# Side-chain swaps in a nanobody against a CRM domain

The starting design was a 120-residue nanobody, modelled with its three CDR loops and part of its framework against the β-strands of a CRM domain-containing protein from *Sulfodiicoccus acidiphilus*.

Target: MSVGKRGLTEGSLNEISKRLKREGILKVRMRVAVEDRERFAVDASRRLGAKLLEVRGNTFIVVRDEASTGRGKGSS

Starting nanobody: QVQLQESGGGLVQAGGSLRLSCAASGRTSSTDVVAWFRQTPGKEREFVAAISLSRNRALYADSVKGRLTISRGNAKNTVSLQMNVLKPDDTAVYYCAALVFTRGENKDYWGQGTQVTVSS

Co-folded model of the target and the binder:
């Protein structure tokens, strides 16, 4: 799963969120040129309502977080 | 490509401890993450704990933080979940999952599950 030059658009956040709710764990590749990859990954995780496991190189790994979605409305 | 087998489940009294193990076989060298999820009847699987094998870093659900510890096991290609101060609410089938990232694709592999039952 990749994030393009525009970063975390509403469309890409929705796609990542849907896949994360289905799969539970997801590795996301950052295609943007960012000065602070850790900060980008932390912000992405917060906006996804997910827990951040790891930032490594141009990737970060997020895990579904039941508590952050309020009612756990994620399917499957 | 990756097969996972959980073990160590069983019946335990509240306040007790169990150690779950997840043994991986097959093409295990590409595995990035091993995680534990749990499921009770009528509910969706919920995240419990995960470990990044490349950085040896752990992450926990808030409901289990401080009571459960995920780590690499003593045997090769194993991951353990040490479960302390168990509560009836911890009763569930516990599943081990592996995330493999190969050629830019995420692939998830799941074990068959092991039952943990915590009696009061």
């Amino acid at each position: 799963m990749s994030v393009g030059k525009r970063g975390l658009t509403e469309g890409s956040l929705n796609e990542i969120s849907k896949r994360l709710k289905r799969e539970g764990i997801l590795k996301v590749r950052m295609r943007v040129a960012v000065e602070d990859r850790e900060r980008f990954a932390v912000d992405a995780s917060r906006r996804l309502g997910a827990k951040l496991l790891e930032v490594r190189g141009n990737t970060f790994i997020v895990v579904r977080d039941e508590a952050s979605t309020g009612r756990g409305k994620g399917s499957s | 490509q990756v097969q996972l087998q959980e073990s160590g489940g069983g019946l335990v009294q509240a306040g007790g401890s169990l150690r779950l193990s997840c043994a991986a076989s097959g093409r295990t060298s590409s595995t990035d993450v091993v995680a534990w999820f749990r499921q009770t009847p009528g509910k969706e699987r919920e995240f419990v704990a995960a470990i990044s094998l490349s950085r040896n870093r752990a992450l926990y659900a808030d409901s289990v933080k401080g009571r459960l510890t995920i780590s690499r096991g003593n045997a090769k290609n194993t991951v353990s979940l040490q479960m302390n101060v168990l509560k009836p609410d911890d009763t569930a089938v516990y599943y081990c999952a592996a995330l493999v990232f190969t050629r830019g694709e995420n692939k998830d592999y799941w074990g068959q599950g092991t039952q943990v039952t915590v009696s009061s």

Numbering runs sequentially along each chain and follows no antibody scheme. Nothing was measured in a lab: the structures were predicted, and each effect was judged from the computed interface.

CDR3 lay along the target's I25–K27 strand, and CDR2 covered the target's K51–R56 stretch. In CDR1, V33 rested on target L53 and I61, while D32 formed a salt bridge with target K27. From the framework, F37 met target G24 and I25, F47 met target V63, and D62 paired with target K51.

Each mutant was built on the best design so far, the incumbent, and compared with it. All swaps were in the nanobody.

## N106V

With N106V in CDR3, predicted binding was much weaker. The asparagine had lain against target L26 and K27 and hydrogen-bonded to the K27 backbone, whereas the mutant could not be placed reliably. Valine has no polar group and branches close to the backbone, which may fit poorly beside this strand. The starting design remained the incumbent.

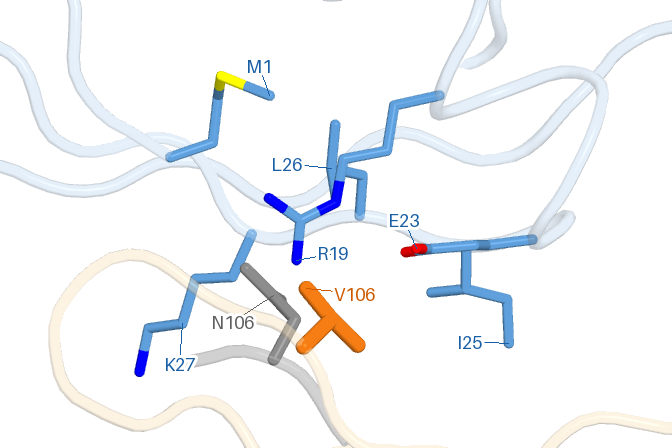
N106V overlaid on the earlier pose near target I25, L26 and K27, with the old side chain gray, the new one orange and target residues blue. In every panel, a dashed line is a polar contact in that particular model; some don't hold up in repeat predictions, and the text doesn't count them.

## D108R

D108R, also in CDR3, strengthened predicted binding. The aspartate had sat near E23, a like charge on a target helix. Arginine lay against that glutamate and formed a salt bridge, so turning repulsion into attraction was the likely benefit. Nanobody R55 also picked up contact with target R56. This mutant became the incumbent.

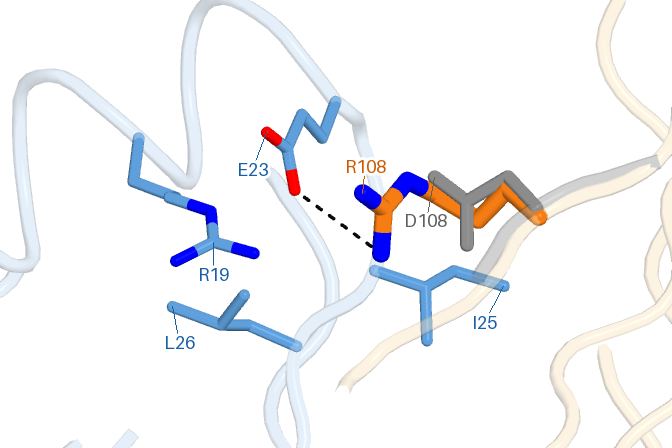
D108R with target R19, E23, I25 and L26.

## F101M

Predicted binding weakened with F101M in CDR3, and the swap was dropped. Both side chains rested on target K27, so the contacts offered no clear explanation.

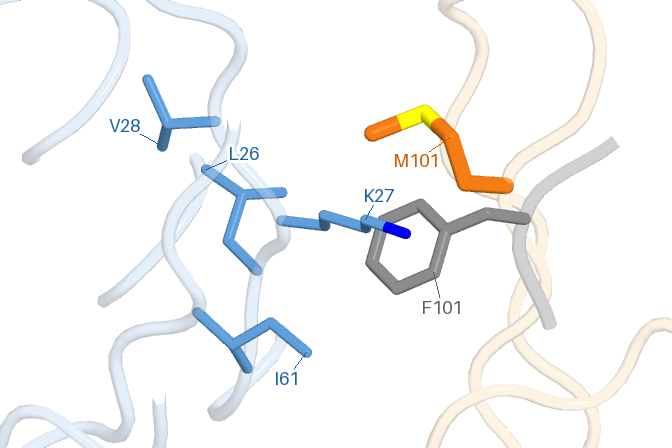
F101M with target L26, K27 and I61.

## L99F

The CDR3 swap L99F gave stronger predicted binding and was kept. Like leucine, phenylalanine sat on target I25, perhaps covering that hydrophobic side chain more fully. Nearby, nanobody F101 gained contact with target L26 and I61. The improvement came even though nanobody D32 lost its salt bridge to target K27, and N106 lost both its hydrogen bond to the K27 backbone and its packing against L26.

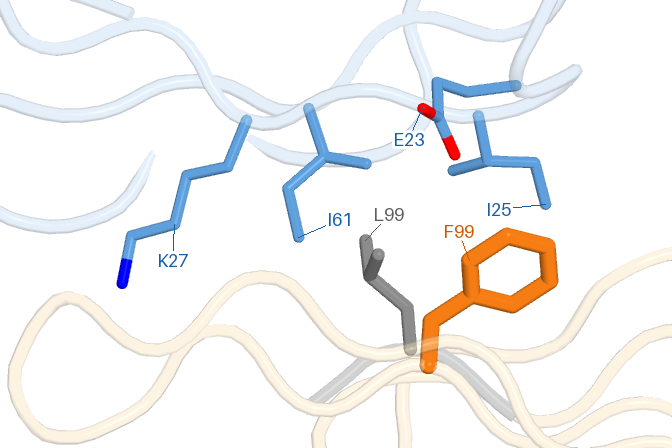
L99F with target E23, I25, K27 and I61.

## S54A, R57L, F101M and N106F

Combining S54A and R57L in CDR2 with F101M and N106F in CDR3 made predicted binding stronger, and all four passed into the incumbent.

Nanobody S54 had hydrogen-bonded to target E54 and R56, whereas alanine simply rested against R56. Position 57 only grazed target L53 before and after. F101 had spanned target I25, L26, K27 and I61, but methionine kept only K27. Meanwhile F106 spread over I25, L26 and K27, where the asparagine had hardly made contact, and the nanobody's D32 bridge to K27 returned.

The new ring may have taken over the surface that F101 vacated, which could explain why F101M was now tolerated. Still, no single swap could be credited.

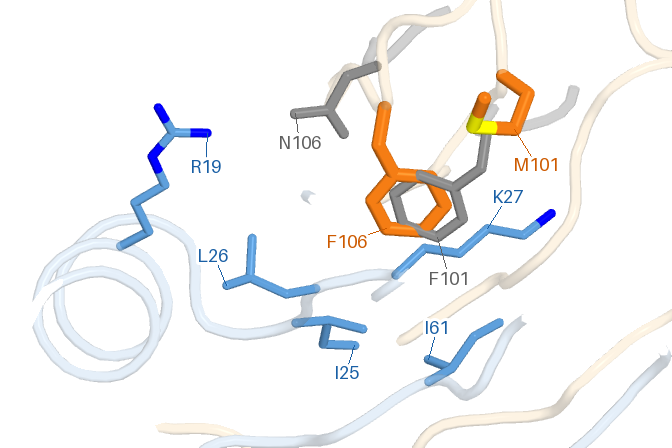
F101M and N106F with target I25, L26, K27 and I61.

## L57V

L57V in CDR2 left predicted binding essentially unchanged and was not adopted. Valine, like leucine, only brushed target L53, suggesting that little depended on this side chain. Nanobody L59 lost contact with target V63 at no evident cost.

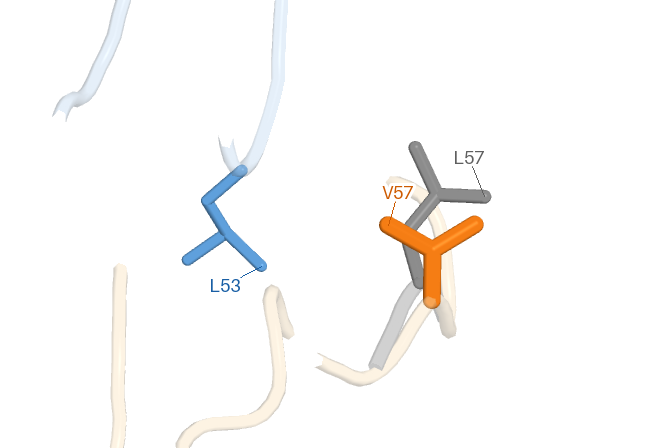
L57V beside target L53.

## F99I

F99I in CDR3 weakened predicted binding sharply, and the incumbent stood. Isoleucine still met target I25 and also reached K27, but its neighbours let go: nanobody M101 left K27, and F106 left I25 and L26. Hydrophobicity alone was apparently not enough. The ring at 99 may have supported the rest of the loop in a way that a β-branched side chain could not.

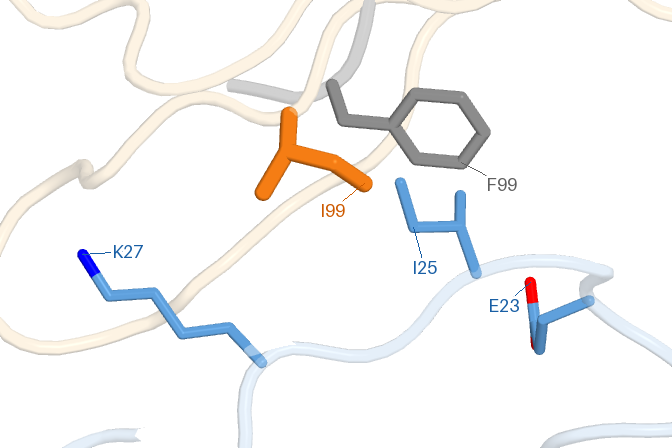
F99I with target E23, I25 and K27.

## S52N, F99N, M101W and R108H

Predicted binding was far weaker when S52N in CDR2 joined F99N, M101W and R108H in CDR3, and none was retained. The mutant had no dependable pose. In the incumbent, S52 hydrogen-bonded to target E54, F99 covered I25, M101 met K27, and R108 bound E23 and the backbone at R22 and E23. A polar residue over I25, or a short and mostly neutral histidine facing E23, could each have hurt, but their effects could not be separated.

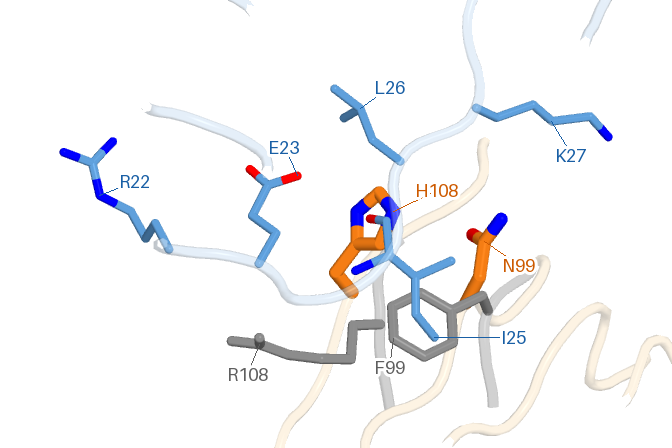
R108H and F99N with target R22, E23, I25 and K27.

## A35W, L57V, A58I and F106Q

A mutant carrying A35W in CDR1, L57V and A58I in CDR2, and F106Q in CDR3 had much weaker predicted binding and was set aside. W35 and V57 pressed on target I25 and L53 respectively, which their predecessors had only skimmed, while I58 lost the alanine's faint touch on L53. Q106 hydrogen-bonded to the target's K27 backbone but gave up the ring's contacts with I25 and L26.

The pose shifted as well. Nanobody F37 left target G24 and I25, V33 moved from target I61 to I25, and E44 found a salt bridge with target R64. The bulky tryptophan may have forced the move, though it was never tested alone.

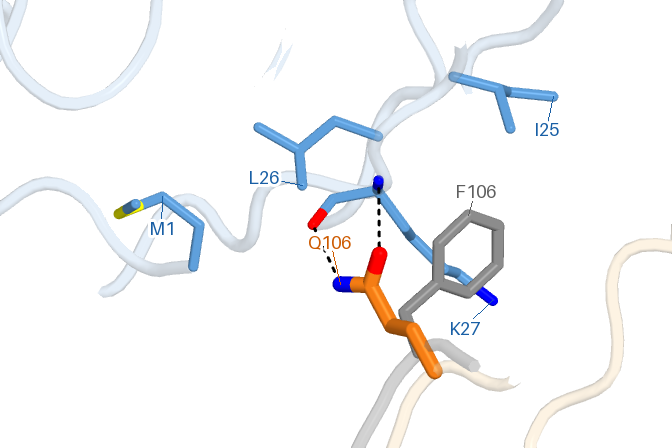
F106Q with target I25, L26 and K27.

## L57F

Predicted binding held level with L57F in CDR2, so leucine stayed. The ring made fuller contact with target L53, and nanobody Y60 gained a backbone hydrogen bond to target K51. Neither addition brought a discernible benefit.

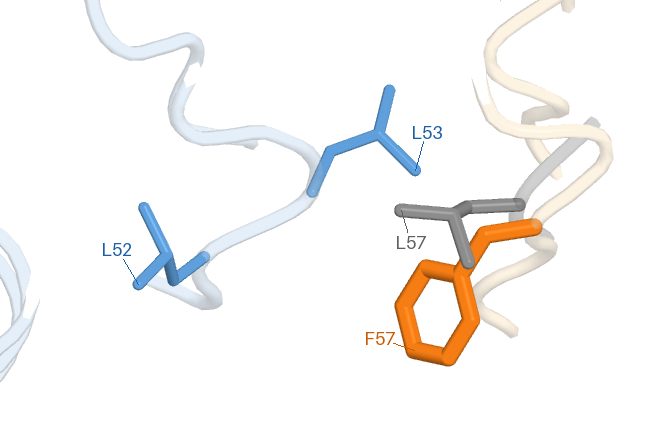
L57F with target L52 and L53.

## A50I, S52R, R55Q and L59A

The CDR2 swaps A50I, S52R, R55Q and L59A together left predicted binding far weaker, and were discarded. No convincing pose emerged. Nanobody A50 had sat just within reach of target I25 and L53, with S52 against L53 and E54. R55 had hydrogen-bonded to the target's V55 backbone, and L59 had covered target K51, L53 and V63. Enlarging two small residues may have crowded the interface while alanine at 59 removed hydrophobic cover.

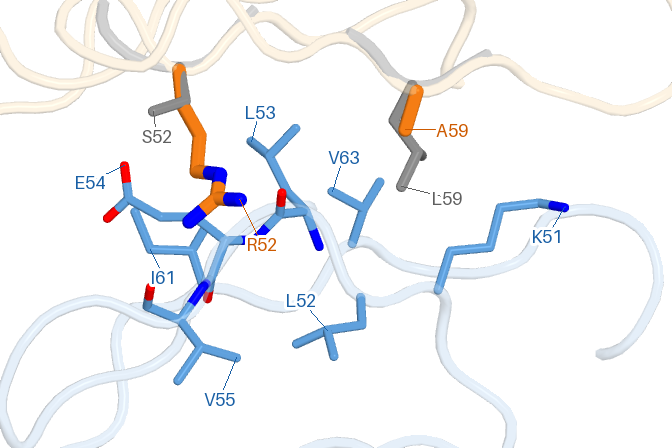
S52R and L59A overlaid on the earlier pose, with target K51, L53, E54 and V63.

## M101Q

M101Q in CDR3 made no real difference to predicted binding, and methionine was retained. Glutamine only grazed target K27, where methionine had packed against it. With F99 and F106 in place, that contact seemed dispensable.

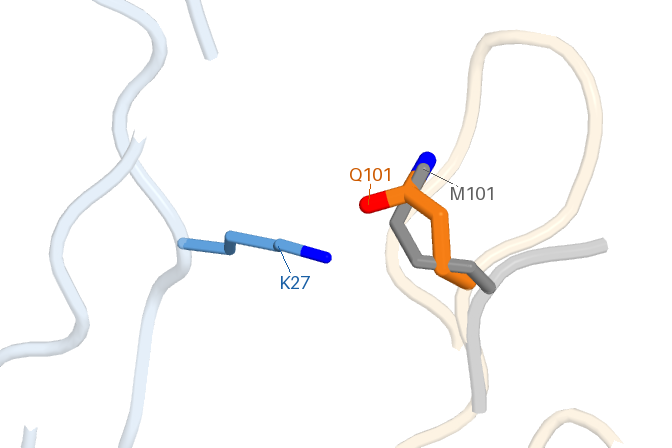
M101Q beside target K27.

## L57M

With L57M in CDR2, predicted binding was about the same, as was the glancing contact with target L53. The backbone hydrogen bond from nanobody Y60 to target K51 appeared again, still without advantage, and the incumbent stayed.

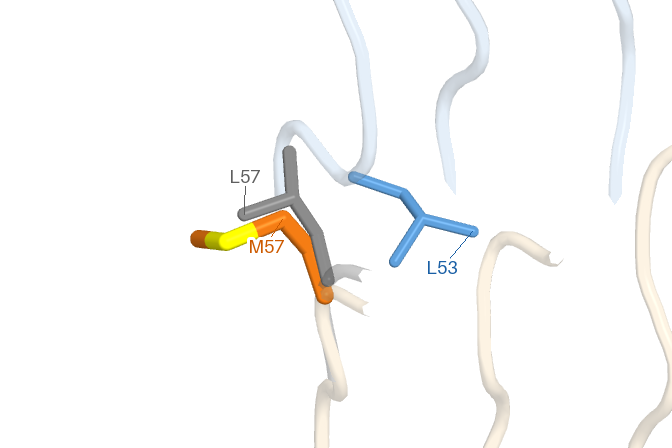
L57M beside target L53.

## F106D

F106D in CDR3 gave weaker predicted binding and was not kept. The ring had covered target I25, L26 and K27, whereas aspartate held no lasting contact, even with that lysine available. Nanobody M101 gained target I61, but R108 lost its hydrogen bond to the target's R22 backbone. A short, charged side chain was probably a poor match for this largely nonpolar surface.

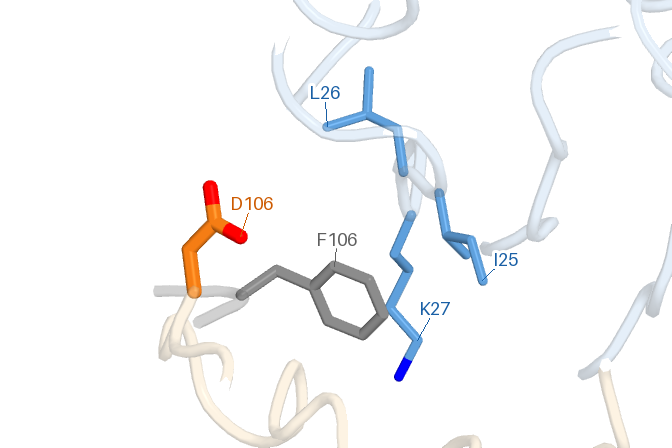
F106D with target I25, L26 and K27.

## I51V, S52V, F99K and M101L

Predicted binding fell steeply with I51V and S52V in CDR2 plus F99K and M101L in CDR3, leaving the incumbent in place. The mutant's pose was too uncertain to read. Nanobody I51 had only brushed target L53, and M101 had rested on K27. The other swaps looked more disruptive, since valine removed the hydroxyl that bonded to target E54 and lysine put a charge where the ring had covered I25, but neither was isolated.

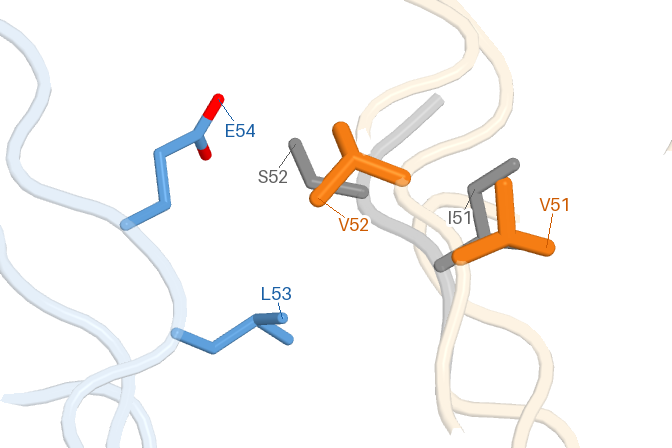
S52V and I51V with target L53 and E54.

## D32N, I51L, R55L and F106Y

D32N in CDR1, I51L and R55L in CDR2, and F106Y in CDR3 together produced much weaker predicted binding, and were rejected. Again there was no trustworthy pose. D32N removed the charge that paired with target K27 and R56, while R55L replaced an arginine lying along target E54 and R56. These losses were plausible causes, although the changes beside target L53 at position 51 and over target I25–K27 at 106 could also have contributed.

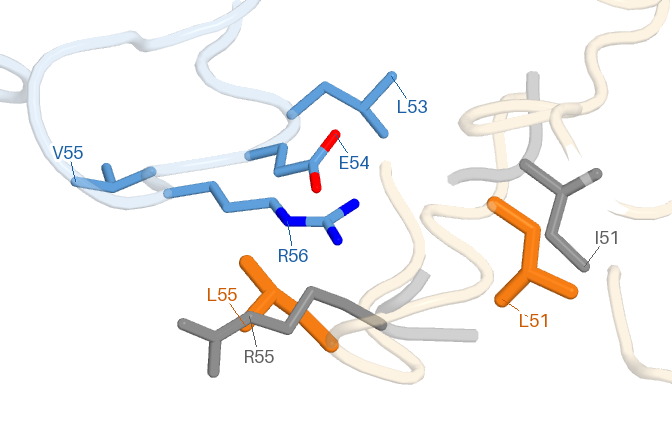
R55L and I51L with target L53, E54, V55 and R56.

## L57R, L59W, F99Y and F106Y

Pairing L57R and L59W in CDR2 with F99Y and F106Y in CDR3 greatly weakened predicted binding, and none was carried forward. Position 57 still only skimmed target L53. W59 kept L53 but lost the leucine's contacts with target K51 and V63. Y99 stayed on target I25 and added a hydrogen bond to the E23 backbone, while Y106 kept L26 and K27 but lost I25.

Nanobody V33 also came off target I61, and S52 stopped packing against L53 and E54. The larger side chains may together have spoiled a close fit.

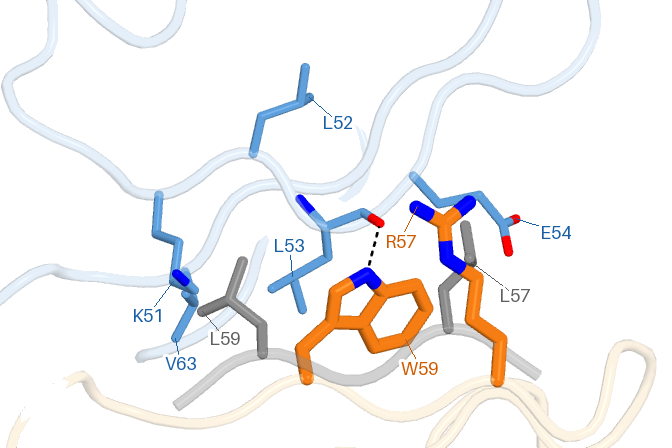
L59W and L57R with target K51, L53, E54 and V63.

## The resulting design

The best design overall carried S54A, R57L, L99F, F101M, N106F and D108R. Its predicted binding was far stronger than the starting design's, and its interface was modelled with confidence.

Final nanobody: QVQLQESGGGLVQAGGSLRLSCAASGRTSSTDVVAWFRQTPGKEREFVAAISLARNLALYADSVKGRLTISRGNAKNTVSLQMNVLKPDDTAVYYCAAFVMTRGEFKRYWGQGTQVTVSS

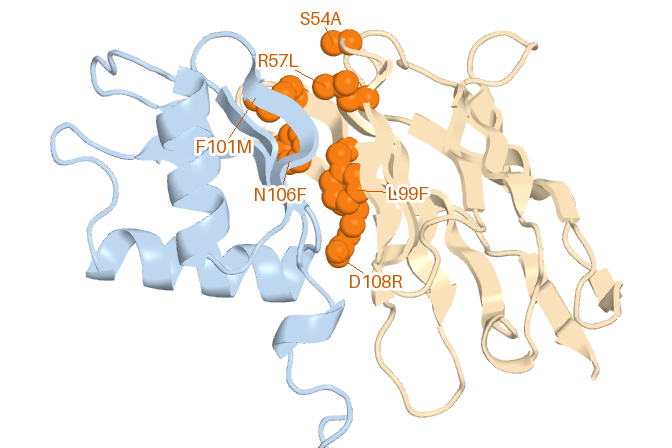
The whole final complex, with the target pale blue, the nanobody pale orange and the side chains that differ from the start as orange spheres.

## What this target wants

The predictions favored hydrophobic cover on the target's I25–K27 strand and a positive charge facing its E23. Single swaps supported three nanobody residues: phenylalanine at 99 over leucine or isoleucine, phenylalanine at 106 over aspartate, and arginine at 108 over aspartate.

The favored model also kept nanobody D32 between target K27 and R56, the small hydroxyl-bearing S52 at target E54, R55 along target E54–R56, and L59 across target K51, L53 and V63. These were changed only in groups, so their individual importance remained uncertain. Nanobody V33, F37 and F47 supplied further hydrophobic contact but were never varied.

Nanobody position 57 accepted several hydrophobic side chains, and 101 tolerated glutamine once both CDR3 rings were present. The predictions argued against β-branched residues at 99 or 106, against aspartate at 106 or 108 and, less certainly, against added bulk at 35, 50, 52 or 59.